A glutamate on one of the target's helices stood out in this site, a charged side chain among leucines and an alanine, with a loop and strand nearby. The target was a bacterial dinitrogenase iron-molybdenum cofactor biosynthesis domain-containing protein, and the binder was a nanobody, numbered here sequentially along its chain. Every structure and binding outcome came from computation, and nothing was measured.

Target: MAQQKIAFVTDDGSTISAHFGRAMYYEICTLDGPTVVSRERVPKAGHHSQGQHGHAEEHHHGHGHDHGSMISPISDCAVLVARGMGMGAHNALRAMGITPILADDQTIDAALEKYLAGSLATNERRLHDHGPGHNHRN

Starting nanobody: EVQLQASGGGLVQPGGSLRLSCAASGITVSGYINSWYRQAPGKQREVVATIFRTGATLYQDSVEGRFTISRDMAKNTVYLQMNSLKPEDTAVYFCNAVSLSSVTEQYWGQGTQVTVSS

Predicted complex (target, then binder):
Amino acid sequence: MAQQKIAFVTDDGSTISAHFGRAMYYEICTLDGPTVVSRERVPKAGHHSQGQHGHAEEHHHGHGHDHGSMISPISDCAVLVARGMGMGAHNALRAMGITPILADDQTIDAALEKYLAGSLATNERRLHDHGPGHNHRN
Amino acid sequence: EVQLQASGGGLVQPGGSLRLSCAASGITVSGYINSWYRQAPGKQREVVATIFRTGATLYQDSVEGRFTISRDMAKNTVYLQMNSLKPEDTAVYFCNAVSLSSVTEQYWGQGTQVTVSS
């Protein structure tokens, strides 16, 4: 009996956020075959982008990406689903062994059903090139 | 008061066929993901076949090509057609319905025994 966890970024527990970095929550689904064993909404760290944006231009000091604390609550998930994501977050998820899927589906239910059926696919146009951290070299 | 009534099990010889039925009340089967599970003596319950709300199907490798899951919307019933039965298919079979909404609903039917023996 192998259980798998899949996470969705969401603000309301029902719809998938188009903004991985700005989403307020993860909805974490624990699966056993086609069965959803549990479903849990977990606050997502680093959603401080609502409101004022402090610039934290520490380009040389952190040993991890600024995504580390954001991603740690889903570190045991095989998959993370969003409807939009920057390249930095995409790379950070892959480095942690989490497969990002950039879905066209609006709702968690629709995407989850496609995932269980083996038909959920990434729309690569939802991956944003101009994510933070990549400009001309300084 | 959701009920799933599984029936259609029995004793059959190897190579034979059976059709299991799972009649639902209190829900409409097309709004749920429906599965058949089986549990053989001394083994864990395992999923055998699933039909999704879209009509897409998935099968356990050991039964693909021999078993077919389907549903009849008018009778609000999910079926498992089991062909080319083998002794290793002997088990109690259970039907299951799952909703993927934000409040996950899951319902189980009673088991129906399938015995494949000469």

That glutamate, Glu113, met all three of the nanobody's binding loops, or CDRs, while the framework lay against target Pro34 and Thr35. Each round made changes to the best nanobody so far, called the reference.

## Round 1: Ser35 and Phe52

The run began with Ser35→Arg + Phe52→Leu. Ser35 in CDR1 had grazed target Pro34, while Phe52 in CDR2 had covered Glu113, Leu116 and Ala117 on the target helix. Computed binding went sharply down. No reliable pose emerged, so crowding by arginine and loss of the aromatic ring were only possible explanations.

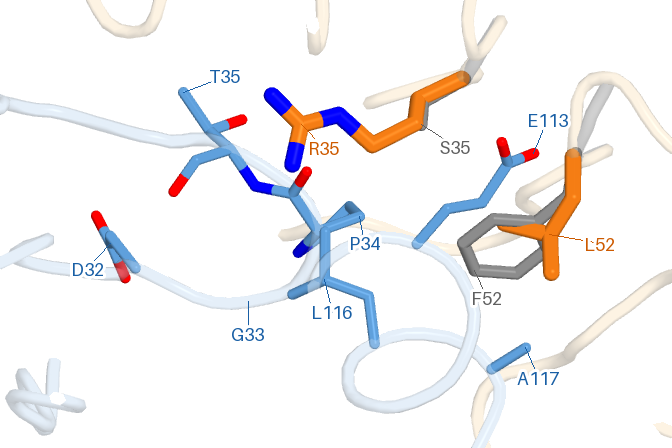
Ser35→Arg + Phe52→Leu on the reference pose near target Pro34, Glu113 and Leu116, with old side chains gray, new ones orange and target residues blue. Only one of the repeated predictions is pictured each time, with dashes for its possible hydrogen bonds; the text counts only contacts that most of the models share.

## Round 2: Leu58 and Thr104

Next came Leu58→Phe + Thr104→Ser. Leu58 in CDR2 had just reached target Leu116 and Ala117, and Thr104 in CDR3 had rested on target Val36. The variant ranked far lower and could not be placed with confidence. A ring at 58 may have been too bulky, or threonine's methyl group may have been missed.

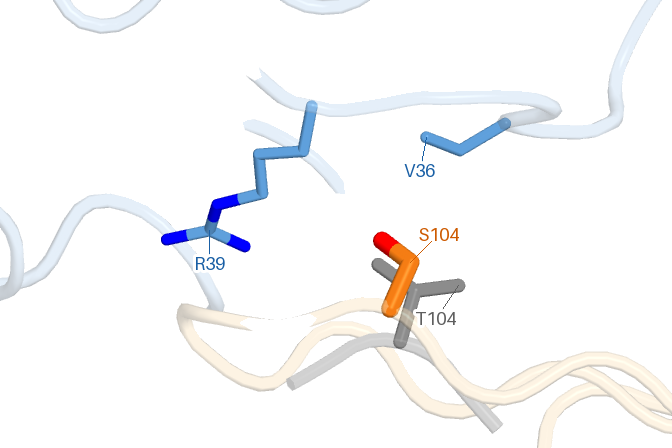
Thr104→Ser beside target Val36 and Arg39.

## Round 3: Arg53 and Val98

Arg53→Thr + Val98→Gln replaced a CDR2 arginine that formed a salt bridge with target Glu113 and a CDR3 valine that brushed target Thr35 and Val36. The predicted effect was positive, and this became the reference.

Thr53 kept the backbone hydrogen bond to Glu113 and made another hydrogen bond in place of the salt bridge. Gln98 packed against both strand residues and bonded to the Val36 backbone. Glutamine's reach and threonine's short hydroxyl-bearing side chain could each have helped.

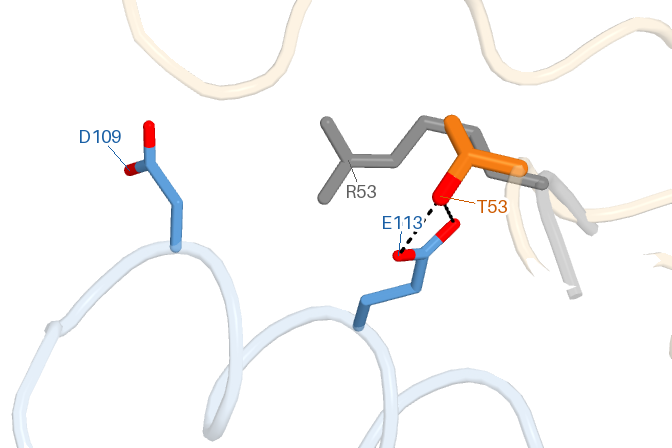
Arg53→Thr with target Asp109 and Glu113.

## Round 4: Thr54 and Gln106

Thr54→Ser + Gln106→Leu altered two residues in light contact with the target, at Glu113 and Thr35 respectively. Computed binding went up, and both changes were carried forward.

Ser54 stayed peripheral, while Leu106 settled against Thr35. New hydrogen bonds joined binder Tyr37 to the target Asp32 backbone, binder Asn96 to Thr35, and binder Gln98 to the target Pro34 backbone. Together the changes seemed to seat the nanobody more closely on this stretch.

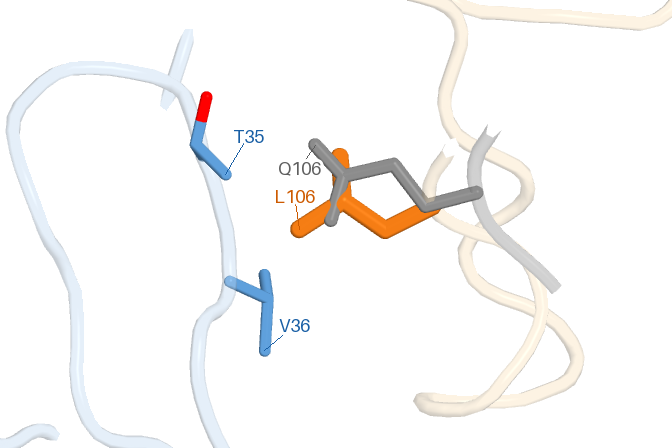
Gln106→Leu next to target Thr35 and Val36.

## Round 5: Thr50 and Leu106

In Thr50→Val + Leu106→Val, the outgoing residues had lain against target Pro34 and Thr35, respectively. The pair was predicted to destabilize the complex. Val50 still met the proline, but Val106 only skimmed the strand, and the new bonds from binder Tyr37 and Asn96 disappeared. Valine may have been too short at 106, though the lost hydroxyl at 50 could also have mattered.

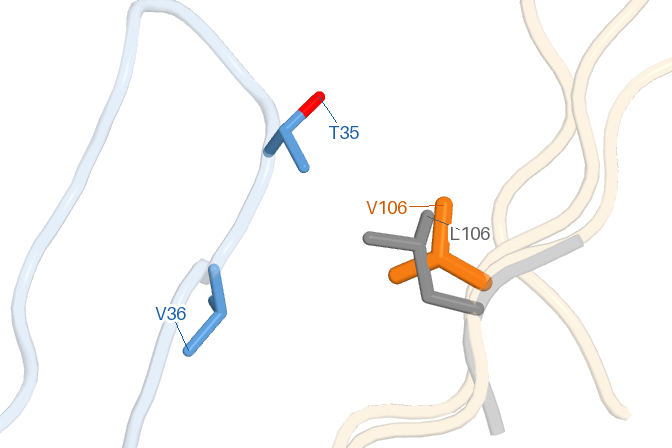
Leu106→Val next to target Thr35 and Val36.

## Round 6: Thr50 and Thr53

Thr50→Asn + Thr53→Ser exchanged the threonine on target Pro34 and the one that held target Glu113. The predicted effect was strongly negative. Asn50 hardly reached the proline, and Ser53 kept its hydrogen bonds but stopped packing against the glutamate, as did binder Ile33. This suggested that the threonines supplied useful nonpolar surface.

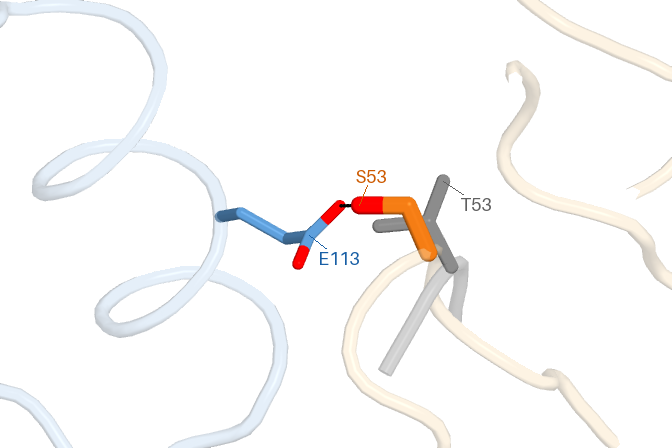
Thr53→Ser with target Glu113.

## Round 7: Phe52, Thr53 and Ser54

Phe52→Val + Thr53→Asp + Ser54→Leu rewrote the CDR2 segment facing target Glu113, including the ring over the helix. Computed binding dropped steeply. The nanobody adopted a different pose, with all three residues at target Glu124 and Asp53 close to that like charge. Losing the ring while bringing an acid toward Glu113 plausibly disfavored the original pose.

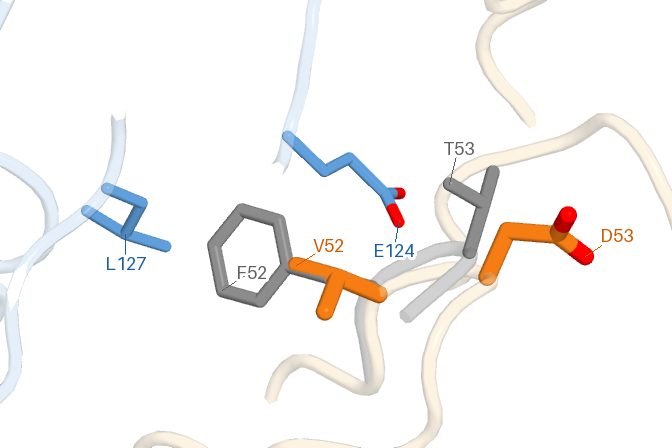
Phe52→Val + Thr53→Asp near target Glu124 and Leu127, with the reference laid onto the variant's pose.

## Round 8: Ser35 and Leu100

The changes here were Ser35→Trp + Leu100→Lys. Ser35 had lightly touched target Pro34. Leu100 in CDR3 had nestled among target Val36, Asp109, Leu112, Glu113 and Leu116, with a backbone hydrogen bond to Arg39. This design ranked far below the reference and had no dependable pose. Burying a charge among leucines would be costly, as might fitting tryptophan into a serine's space.

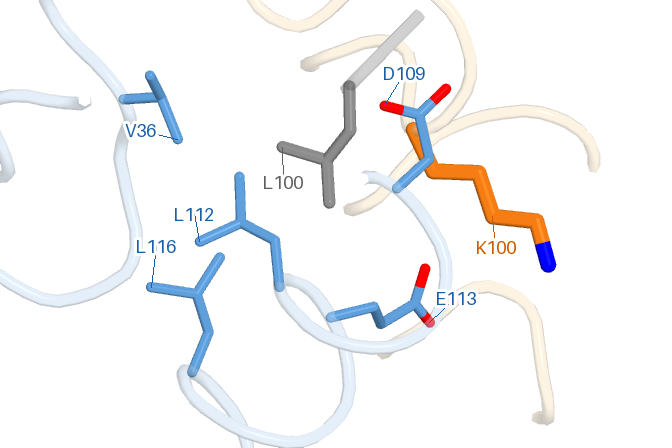
Leu100→Lys on the reference pose, among target Val36, Leu112, Glu113 and Leu116.

## Round 9: Ile33 and Thr50

Ile33→Val + Thr50→Ser trimmed a methyl group from each of two residues, the first resting on target Glu113 and the second on target Pro34. Computed binding went down. Ser50 stayed on the proline, but Val33 only grazed the glutamate, and binder Gln98 lost its bond to Pro34 and its packing against target Thr35. The smaller side chains may have loosened the surrounding fit.

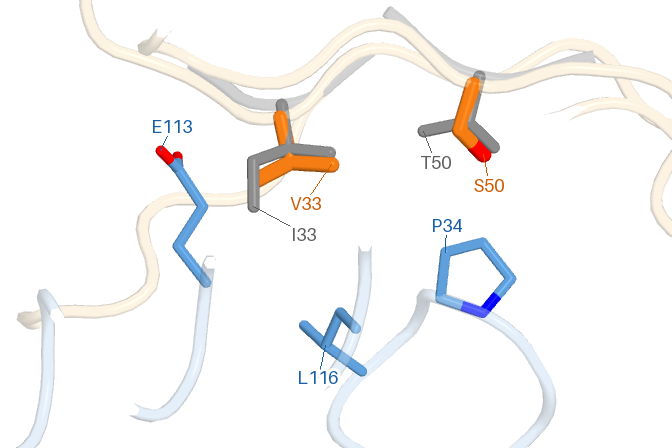
Ile33→Val + Thr50→Ser with target Pro34, Glu113 and Leu116.

## Round 10: Gln98 and Leu106

Gln98→Leu + Leu106→Arg removed the amide bonded to the target backbone at Pro34 and Val36, along with the leucine on target Thr35. The variant ranked lower. Leu98 packed against Thr35, and Arg106 bonded to Thr35 and the Val36 backbone, but binder Tyr37 and Asn96 lost their hydrogen bonds to the target. Arginine's bonds apparently did not make up for the disrupted network.

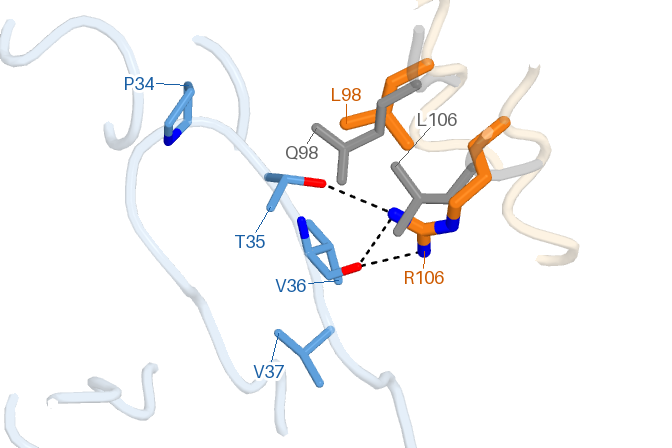
Gln98→Leu + Leu106→Arg along target Pro34 to Val37.

## Round 11: Phe52 and Leu100

Phe52→Gly + Leu100→Val took away the ring on the target helix and shortened the leucine lying between that helix and target Val36. The changes were predicted to destabilize the complex severely. There was no trustworthy pose to inspect, but the loss of so much hydrophobic surface was a likely cause.

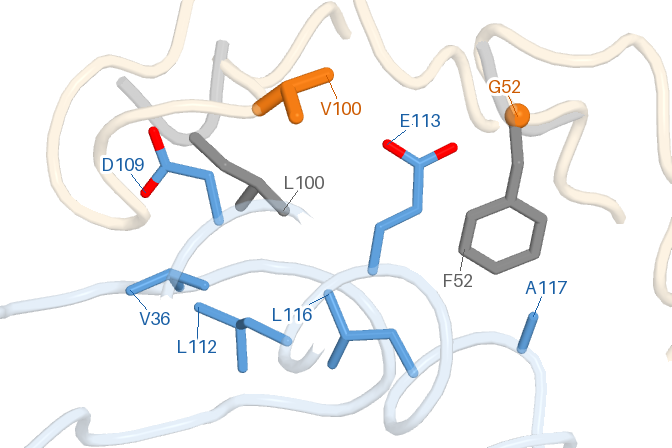
Phe52→Gly + Leu100→Val on the reference pose, with target Val36, Leu112, Glu113, Leu116 and Ala117.

## Round 12: Ile33, Leu58 and Ser102

Then came Ile33→Val + Leu58→Val + Ser102→Asn. In the reference, Ile33 leaned on target Glu113 and Leu58 on target Ala117, while Ser102 had no lasting contact. The design ranked higher and became the new reference.

Val58 remained on Ala117, Val33 eased away from Glu113, and Asn102 found no steady partner. Binder Val103 gained packing against target Val36, yet the hydrogen bonds acquired in round 4 vanished. The contacts did not explain the gain, and Ile33→Val had now appeared in both a lower-ranked and a higher-ranked design.

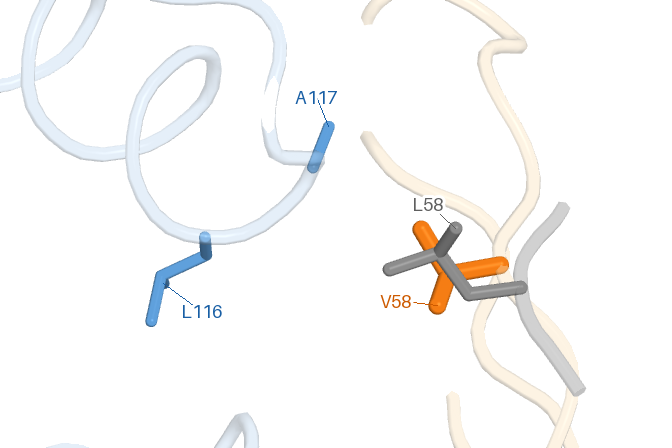
Leu58→Val beside target Leu116 and Ala117.

## Round 13: Val33 and Ser101

Val33→Ala + Ser101→Thr involved a valine that skimmed target Glu113 and a serine with a backbone hydrogen bond to target Asp109. The predicted effect was large and negative. Ala33 had no steady contact, and although Thr101 bonded to Asp109, binder Val58 came off target Ala117 and binder Leu100 off target Leu112. Either change might have shifted the loops on the helix.

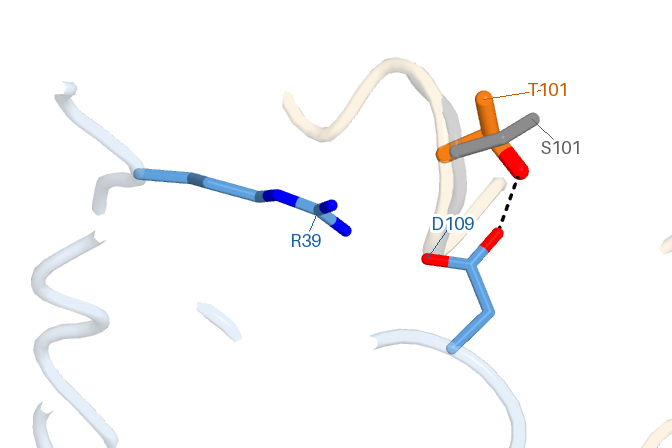
Ser101→Thr with target Arg39 and Asp109.

## Round 14: Ser54, Val58 and Leu106

Ser54→Thr + Val58→Ile + Leu106→Arg enlarged three side chains. In the reference, Ser54 made a backbone hydrogen bond to target Glu113, Val58 sat on target Ala117, and Leu106 brushed target Thr35. Computed binding fell. Ile58 held its contact and Arg106 only grazed the strand, while Thr54 lacked the backbone bond. Extra bulk in CDR2 may have disturbed that bond, though arginine could have shared the blame.

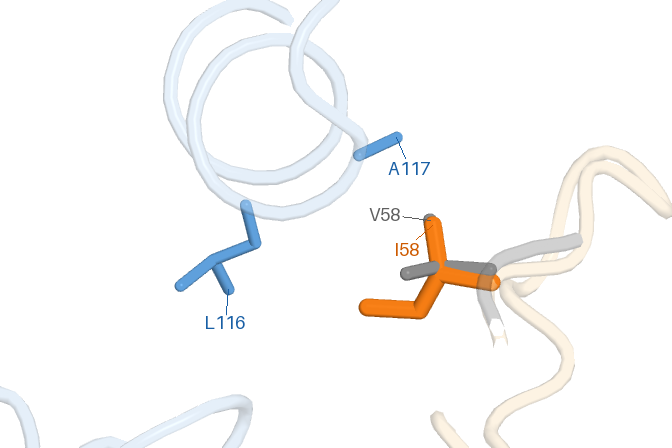
Val58→Ile beside target Leu116 and Ala117.

## Round 15: Val58 and Ser101

Val58→Asn + Ser101→Asn put amides in place of the valine on target Ala117 and the serine bonded to target Asp109. The result ranked much lower. Asn58 added hydrogen bonds to the target backbone at Leu116 and Ala117, but Asn101 lost the Asp109 bond. Position 101 perhaps had little room, or the amide at 58 paid too much to shed its water.

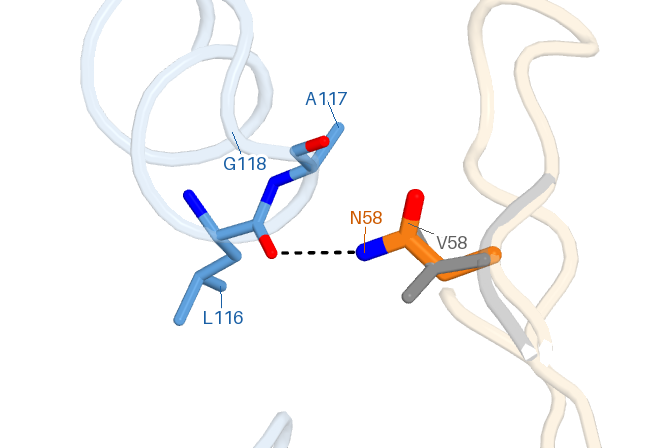
Val58→Asn with target Leu116, Ala117 and Gly118.

## Round 16: Val29, Gln98 and Leu106

With Val29→Phe + Gln98→Tyr + Leu106→Asn, the changes spanned CDR1 and CDR3. Val29 had no stable contact, Gln98 both packed against and bonded to target Val36, and Leu106 just reached target Thr35. The predicted effect was negative. Tyr98 spread over target Pro34, Thr35 and Val36 and bonded to the backbone there, while Phe29 and Asn106 gained nothing. These contacts left the decline unexplained.

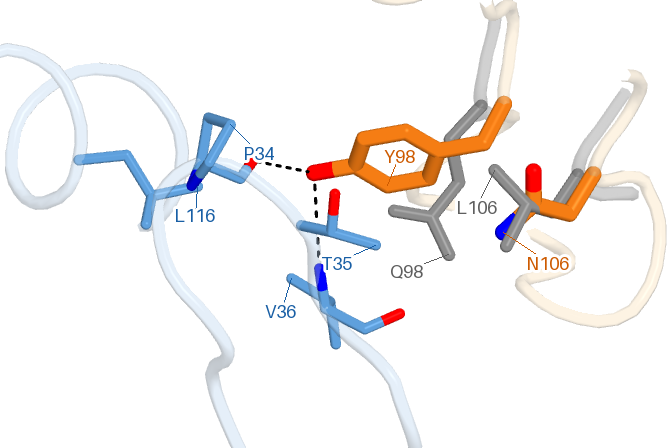
Gln98→Tyr + Leu106→Asn with target Pro34, Thr35, Val36 and Leu116.

## What the predictions favored

The best design came from round 12 and ranked far above the start. It carried Ile33→Val + Arg53→Thr + Thr54→Ser + Leu58→Val + Val98→Gln + Ser102→Asn + Gln106→Leu, and its interface was predicted with confidence.

Final nanobody: EVQLQASGGGLVQPGGSLRLSCAASGITVSGYVNSWYRQAPGKQREVVATIFTSGATVYQDSVEGRFTISRDMAKNTVYLQMNSLKPEDTAVYFCNAQSLSNVTELYWGQGTQVTVSS

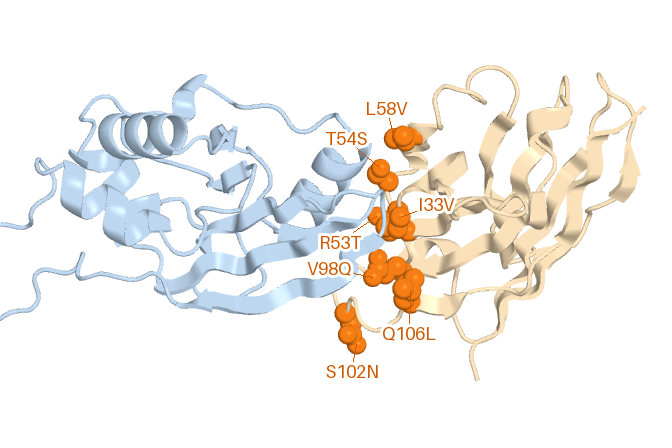
The final complex, with the target pale blue, the nanobody pale orange and side chains that differ from the start as orange spheres.

Because changes always came in groups, preferences at single positions remained inferences. Against the target helix, the predictions favored two hydrophobic anchors on the binder, an aromatic ring at 52 and a leucine at 100. Target Glu113 was well served by a threonine at 53 that both packed and hydrogen bonded, with no salt bridge needed. Small serines at 54 and 101 and a compact valine at 58 completed that side.

Along the target loop and strand, the favored binder surrounded Pro34 with its Tyr37, Val47 and Thr50, reached the Val36 backbone with a glutamine at 98, laid Val103 on the strand and kept a leucine at 106. The predictions argued against shrinking the anchors, placing a charge at 100 or an acid at 53, and enlarging binder Ser35 or Ser101. Added hydrogen bonds alone were no assurance of better computed binding.